Substitutions in a nanobody against a Chryseobacterium acyl carrier protein

A lone tryptophan sits in a loop of the target, just ahead of a helix that begins with a serine and carries two methionines. The target is an acyl carrier protein from an unclassified Chryseobacterium, and the binder is a 123-residue nanobody. All structures and effects here are computed, and none is measured in a laboratory.

Target sequence: MTKQEFLAELKENLEIESEFNFDTKLQELEEWDSMTAMVLIGYVSENFDTVLTSDDIESFNTVNDIIEKIGLDKFS

Starting nanobody: QVQLVESGGGLVQAGGSLRLSCAASGRTLSGFTRAWFRQAPGKEREFVAAVNARGKTKYADSVKGRFTISRDNAKNTVFLQMNSLKPEDTAVYYCAAFLFSSGIVLRFFEQYWGQGTQVTVSS

This is the structural model for those sequences.
Amino acid sequence: MTKQEFLAELKENLEIESEFNFDTKLQELEEWDSMTAMVLIGYVSENFDTVLTSDDIESFNTVNDIIEKIGLDKFS
Amino acid sequence: QVQLVESGGGLVQAGGSLRLSCAASGRTLSGFTRAWFRQAPGKEREFVAAVNARGKTKYADSVKGRFTISRDNAKNTVFLQMNSLKPEDTAVYYCAAFLFSSGIVLRFFEQYWGQGTQVTVSS
């Protein structure tokens, strides 16, 4: 999938109603909590075969950080 | 030393029911989000259900209306009631507990996982 498709899928799966783009500061979202982190871990495992650790979750400031952890080569 | 132990798995006929339990020891998890994941043969681990410390629940679309997550904080235990089971529900079911603390001074994410319990649904 493309990065734009990933952004749209992420907004939908995490149920984010706020403005959401690649540079959105995740920690400023009320939706960014343990529930959304758990869903993200499952989604990335299922769709990208990538394991997100606790250190990874703690490091994410924007959606671009998530994309970098997954790997640019996993996106079309 | 936090440990999560699943129980209640087994073999059941399609249309049947099972109730999974996940008891935690070593720490009280009342402030944690408690969750169930599953992994079927040849597939990656997928989200099933979660309940946060305030009682808000979330379910995967594939299980909505059939599965119910609940928690008993006094017993440090989370449950998954699985009704109307289908062969595609066959998987190892893992319980998990998550705490995301994000603040000015400290930001951390804790996660704990059980060893899993097998659920097999025969047609």

Residues are numbered sequentially along each chain, without an antibody numbering scheme. Each round makes substitutions in the nanobody and compares the result with the parent sequence, meaning the best design so far. The first parent has no reliably predicted position on the target.

1. Ala50Met, in CDR2, is expected to give a weaker binder. It replaces a methyl group with a long, flexible side chain, but neither version docks convincingly, so contacts cannot explain the difference. Ala50 stays.

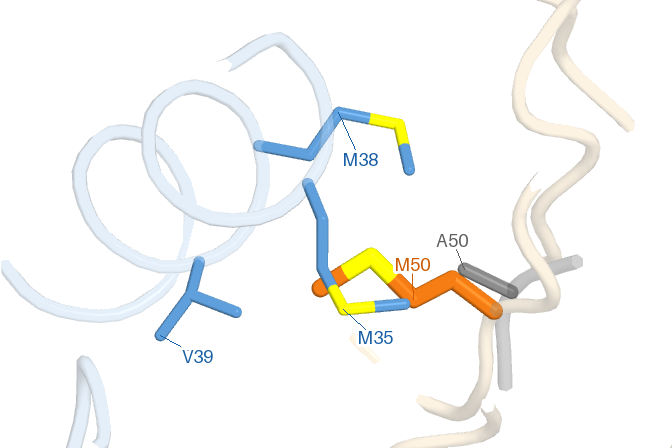
Ala50Met near target Met35, Met38 and Val39, with the old side chain in gray, the new one in orange and target residues in blue. Only one of the repeated predictions is pictured each time, with dashes for its possible hydrogen bonds; the description keeps to bonds found in a majority of the models.

2. With Phe100Leu in CDR3, the nanobody is expected to be a stronger binder. A credible pose now emerges, in which Leu100 rests against the target's tryptophan, Trp32, and the neighboring Asp33 and Ser34. A compact, branched side chain may fit this junction of loop and helix better than a rigid ring. The variant becomes the parent sequence.

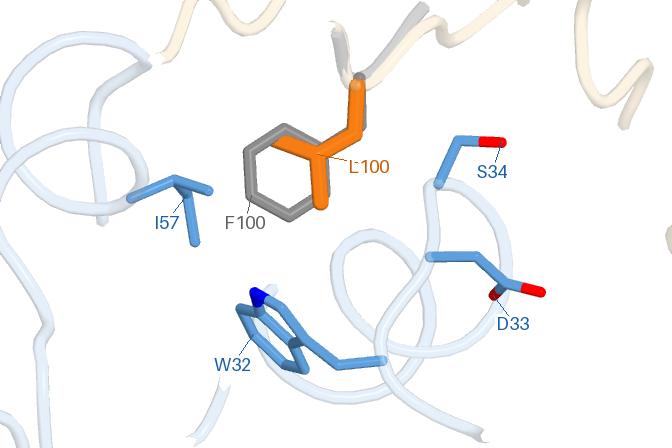
Phe100Leu with target Trp32, Asp33, Ser34 and Ile57.

3. Phe109Met, also in CDR3, is expected to make a much weaker binder. In the parent, Phe109 lies against target Ala37, Ile41, Ser54, Ile57 and Glu58, while its backbone hydrogen-bonds to Ser54 and Glu58. Methionine leaves the complex without a dependable pose, suggesting that hydrophobicity alone is not enough in this largely nonpolar patch. Phe109 is kept.

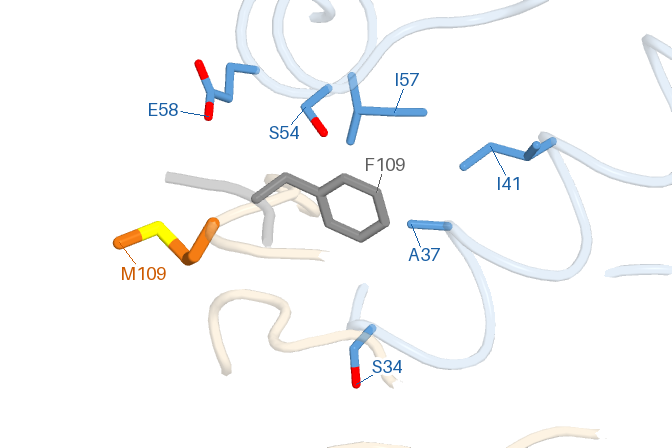
Phe109Met, overlaid on the parent's pose, with target Ala37, Ile41, Ser54, Ile57 and Glu58.

4. A much weaker binder is also expected from Phe109Ala. Removing the ring takes away most of the surface that meets target Ala37, Ile41 and Ile57, and docking again becomes uncertain. Alanine could in principle make the same backbone hydrogen bonds, so the ring probably helps hold that backbone in place. The parent is unchanged.

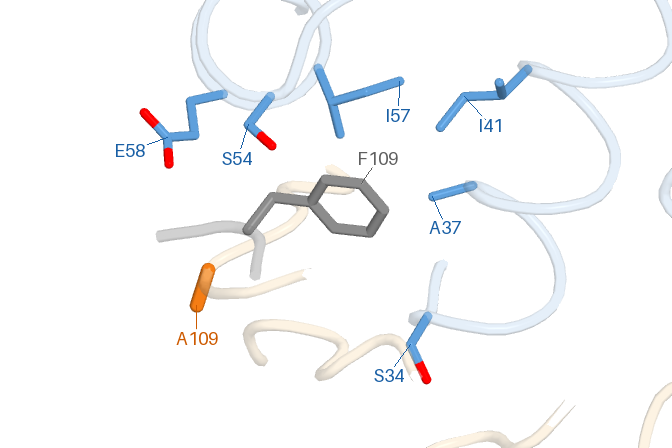
Phe109Ala, overlaid on the parent's pose, with target Ala37, Ile41, Ser54, Ile57 and Glu58.

5. Thr33Gln, in CDR1, yields what is expected to be a far weaker binder. The parent's Thr33 hydrogen-bonds to target Ser34 and nestles against it and Met35. Glutamine is polar too, but no reliable pose survives, perhaps because its longer chain cannot match threonine's close fit at the start of the helix. Thr33 remains.

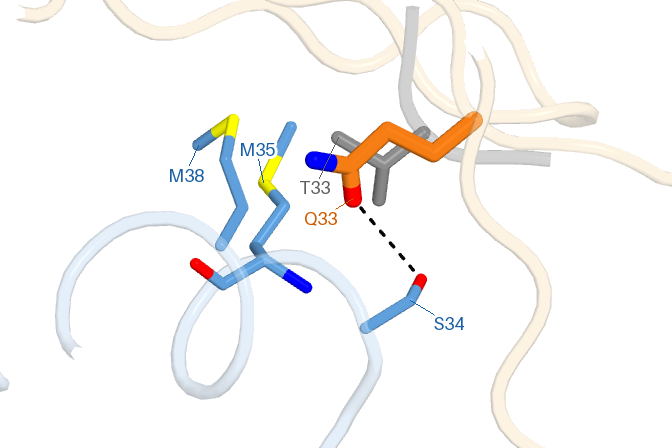
Thr33Gln with target Ser34, Met35 and Met38.

6. The Phe109Tyr variant is expected to be a much weaker binder. It keeps the ring and adds only a hydroxyl, yet the pose becomes unreliable. The patch around target Ile41 and Ile57 may lack either room or a hydrogen-bonding partner for that group. The substitution is dropped.

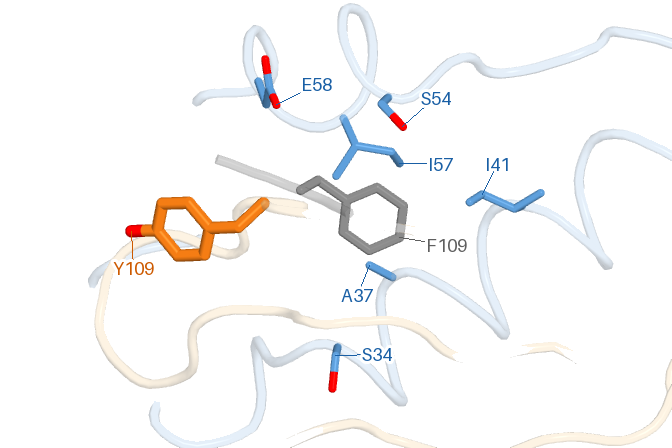
Phe109Tyr, overlaid on the parent's pose, with target Ala37, Ile41, Ser54, Ile57 and Glu58.

7. Asn52Asp in CDR2 and Ser101Arg in CDR3 are together expected to produce a much stronger binder. Nanobody residue 52 touches target Met35 before and after, and residue 101 has no lasting contact in either form. The gains lie elsewhere: the nanobody's Phe37 meets target Gly42, its Ala50 meets Met35, and its Gln111 hydrogen-bonds to the backbone of Leu52. The nanobody may be seated more closely, but the contacts do not show why, or which substitution is responsible. Both enter the parent sequence.

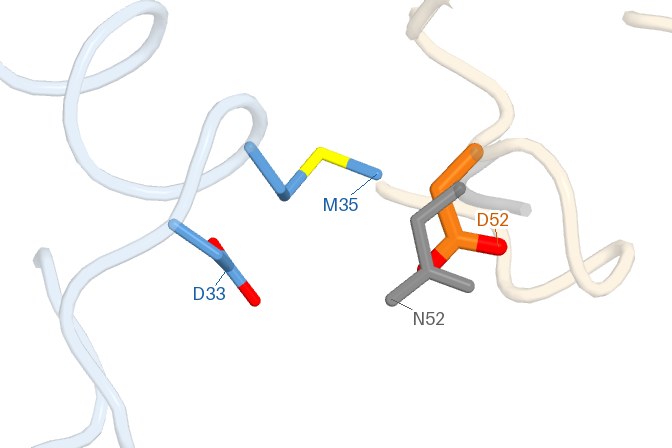
Asn52Asp with target Asp33 and Met35.

8. Phe98Leu, in CDR3, is expected to leave a far weaker binder. Phe98 spans target Met38 and Ile41, whereas leucine reaches only Met38. The nanobody's Thr33 and Ala35 now touch Met38, and its Arg45 backbone bonds to target Ser45. However, its Thr33 and Lys58 lose hydrogen bonds to target Ser34 and the Asn13 backbone, respectively, and its Lys56 loses a salt bridge to Glu15. The smaller side chain seems to let the interface shift. Phe98 is retained.

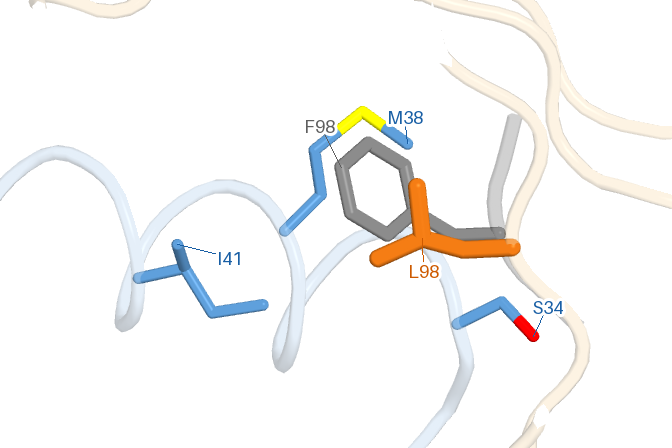
Phe98Leu with target Ser34, Met38 and Ile41.

9. Combining Thr33Asn with the CDR3 substitution Phe108Leu is expected to make a much weaker binder. Asn33 still touches target Ser34 and Met35, with a hydrogen bond to the Ser34 backbone, and nanobody residue 108 only grazes target Glu58 in either form. The nanobody's Leu100 gains a backbone bond to Ser34, but its Asp52 leaves Met35 and its Lys56 loses the salt bridge to Glu15. Either substitution could be the cause, and neither is kept.

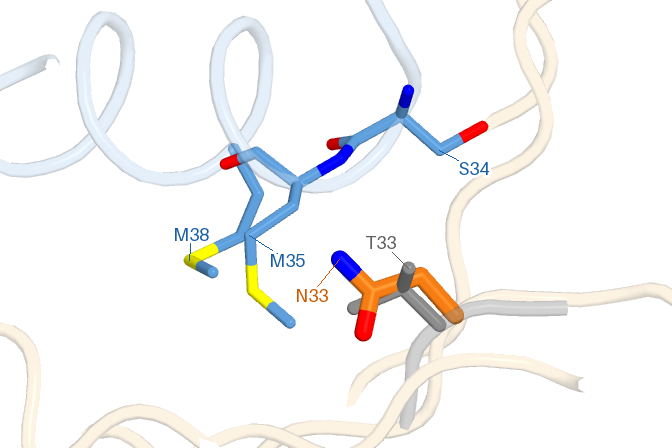
Thr33Asn with target Ser34, Met35 and Met38.

10. Ser102Tyr, in CDR3, is expected to give a binder of about equal strength. Serine hydrogen-bonds to target Gln27, while tyrosine lies against Gln27 and Trp32 and hydrogen-bonds to the latter. The nanobody's Leu100 also gains a backbone bond to target Ser34. In exchange, its Thr33 and Lys58 lose their hydrogen bonds to Ser34 and Asn13, and its Arg107 no longer touches Gln27. Gains and losses apparently cancel, and Ser102 stays.

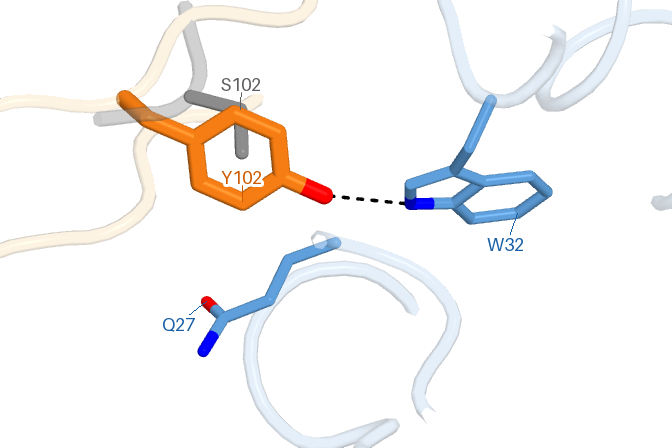
Ser102Tyr with target Gln27 and Trp32.

11. When Lys58Tyr in CDR2 is paired with Gln111Met in CDR3, a far weaker binder is expected. The parent's Lys58 forms a salt bridge with target Glu15, bonds to the Asn13 backbone and touches Val39. Its Gln111 hydrogen-bonds to target Ser54 and the Leu52 backbone. The pair removes a charge and an amide from separate parts of the interface, and no trustworthy pose remains. The two effects cannot be separated, and the parent stands.

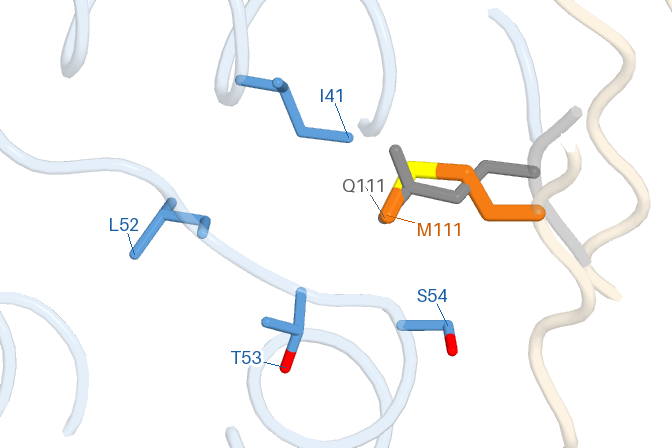
Gln111Met with target Ile41, Leu52, Thr53 and Ser54.

12. Glu110Lys, in CDR3, is expected to make the nanobody a stronger binder. Both side chains merely brush target Ser54, and the nanobody's Lys58 even loses its bond to the Asn13 backbone, so direct contacts do not explain the gain. Longer-range electrostatics might: the target is acidic, with Asp55, Asp56 and Glu58 just beyond Ser54, and lysine would turn repulsion into attraction. Lys110 joins the parent sequence.

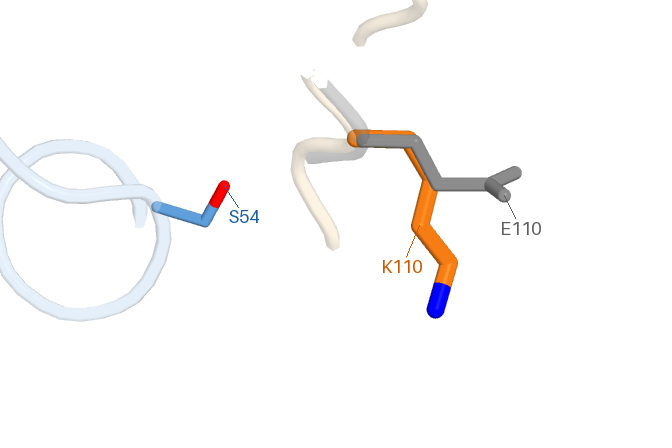
Glu110Lys with target Ser54.

13. Lys58Arg together with Phe98Leu is expected to give a much weaker binder. Arg58 keeps the salt bridge to target Glu15 and the contact with Val39, adds packing against Glu15 and Met35, and bonds to the Asn13 backbone. Leu98 again misses target Ile41, and the nanobody's Thr33 loses its bond to Ser34 as it and Ala35 meet Met38. The resemblance to round 8 points to Leu98, leaving arginine's own effect unknown. Neither is carried forward.

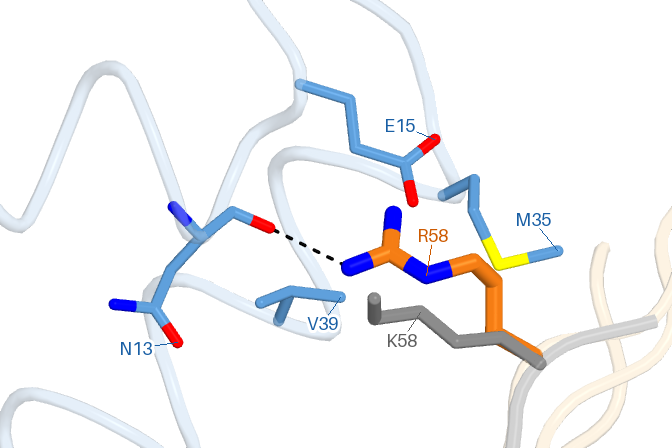
Lys58Arg with target Asn13, Glu15, Met35 and Val39.

14. The combination of Phe98Leu and Gln111Glu is likewise expected to be a far weaker binder. Leu98 gives up target Ile41 and lies against Ser34, Ala37 and Met38, while Glu111 bonds to the backbone of target Ser54 instead of Leu52. New contacts form at target Met38 and Ser45, but the nanobody's Thr33, Leu100 and Gly103 lose interactions with Ser34, Trp32 and Gln27, respectively. CDR3 appears to be reseated less favorably, and the pair is discarded.

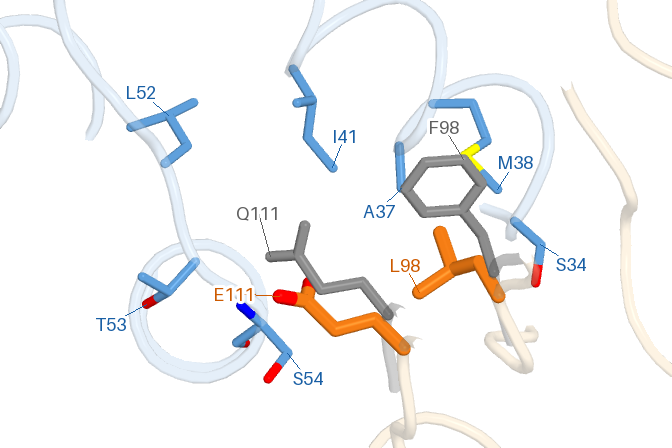
Phe98Leu and Gln111Glu with target Ser34, Ala37, Met38, Ile41, Leu52 and Ser54.

15. Phe98Leu alone, now in the parent carrying Lys110, is still expected to make a much weaker binder. Leucine touches target Met38 without reaching Ile41, and the nanobody's Thr33 again loses its bond to Ser34. New hydrogen bonds, from the nanobody's Leu100 backbone to Ser34 and its Gln111 to Ser54, do not compensate. The same result in two backgrounds suggests that the ring's reach matters, and Phe98 stays.

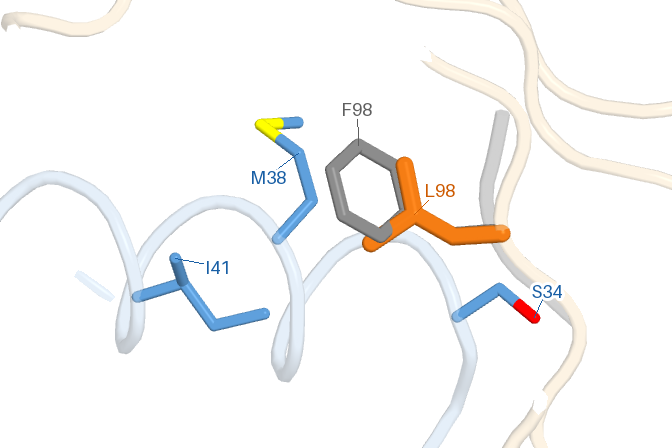
Phe98Leu with target Ser34, Met38 and Ile41.

16. By itself, Gln111Glu is expected to yield a far weaker binder. The backbone hydrogen bond moves from target Leu52 to Ser54, and the nanobody's Phe98 loses contact with Ile41. Glutamine can donate a hydrogen bond to a backbone carbonyl, which charged glutamate cannot, and the added negative charge may also be unwelcome near the target's aspartates. Gln111 is kept.

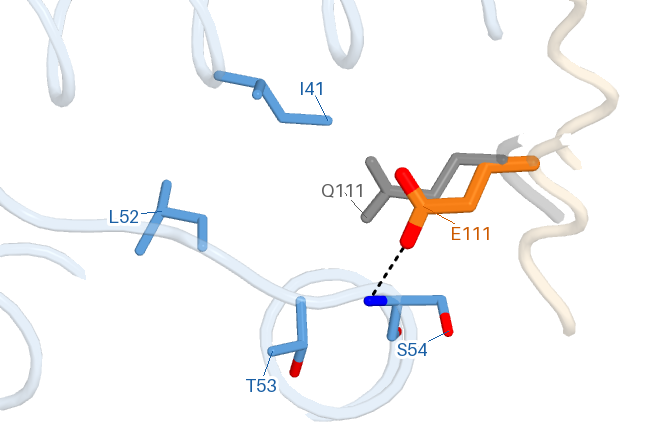
Gln111Glu with target Ile41, Leu52, Thr53 and Ser54.

17. From Phe98Lys with Gly103Gln, both in CDR3, a much weaker binder is expected. The first puts a charge where a ring covered nonpolar target Met38 and Ile41. The second adds a side chain to a glycine whose backbone bonds to target Gln27, possibly restricting the loop's shape. Either could explain why the variant has no credible pose, and both are dropped.

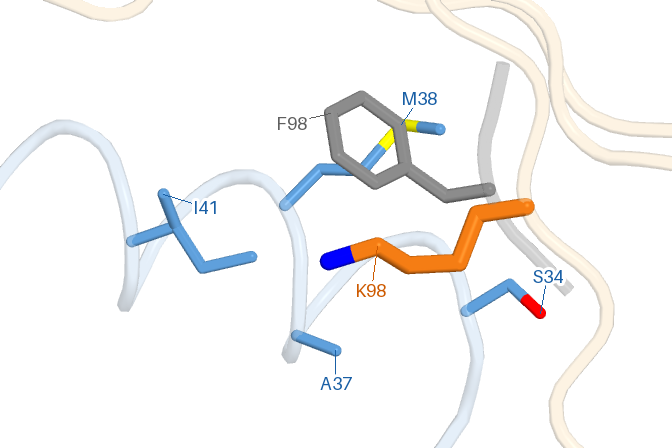
Phe98Lys with target Ser34, Ala37, Met38 and Ile41.

18. Phe109Tyr, made in the current parent, is expected to be a much weaker binder here too. Phe109 still lies against target Ala37, Ile41, Ser54 and Ile57, with backbone bonds to Ser54 and Glu58, and tyrosine again leaves the docking uncertain. The substitutions adopted since round 6 apparently do nothing to accommodate the hydroxyl. The parent is retained.

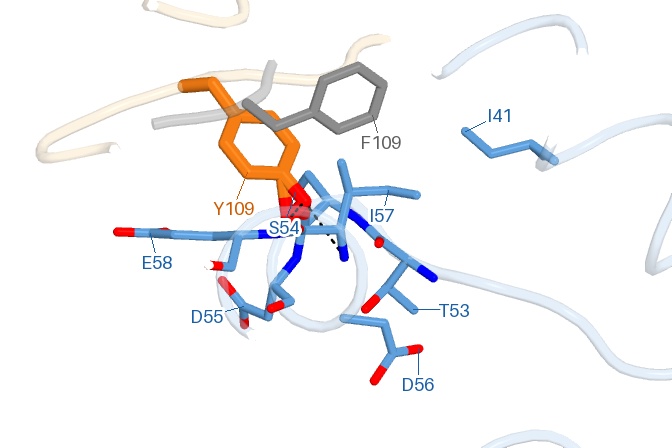
Phe109Tyr, overlaid on the parent's pose, with target Ile41, Thr53, Ser54, Ile57 and Glu58.

The best design overall is the one from round 12, carrying Asn52Asp, Phe100Leu, Ser101Arg and Glu110Lys. It is expected to be a much stronger binder than the starting nanobody, although its modelled interface is only moderately certain.

Final nanobody: QVQLVESGGGLVQAGGSLRLSCAASGRTLSGFTRAWFRQAPGKEREFVAAVDARGKTKYADSVKGRFTISRDNAKNTVFLQMNSLKPEDTAVYYCAAFLLRSGIVLRFFKQYWGQGTQVTVSS

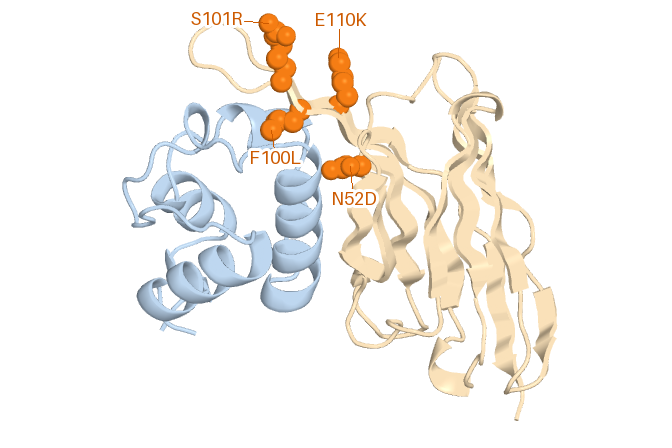
The final complex, with the target in pale blue, the nanobody in pale orange and side chains that differ from the start as orange spheres.

For this target, the predictions favor a closely fitted hydrophobic core. They prefer phenylalanine at nanobody position 109, against target Ala37, Ile41 and Ile57, and at position 98, spanning Met38 and Ile41. Beside target Trp32, position 100 does better with leucine. The nanobody's framework residues Phe37 and Phe47 extend the cover over target Met38, and its small Ala50 lies against Met35.

Around that core, the predictions favor threonine at nanobody position 33 for target Ser34, and glutamine at 111 for the Leu52 backbone. The nanobody's Lys56 and Lys58 pair with target Glu15, its Gly103 bonds to Gln27, and its Arg107 bonds to Glu58 and Asn61, though none of these is tested alone. Lysine is preferred to glutamate at nanobody position 110, and Asp52 and Arg101 are supported only as a pair.

The predictions argue against methionine, alanine or tyrosine at nanobody position 109, leucine at 98, glutamine at 33, methionine at 50 and glutamate at 110 or 111. Extra contacts, like those of tyrosine at 102, bring no expected gain when they cost others. Above all, the predictions favor keeping both core phenylalanines and avoiding negative charge near the target's acidic stretch after Ser54.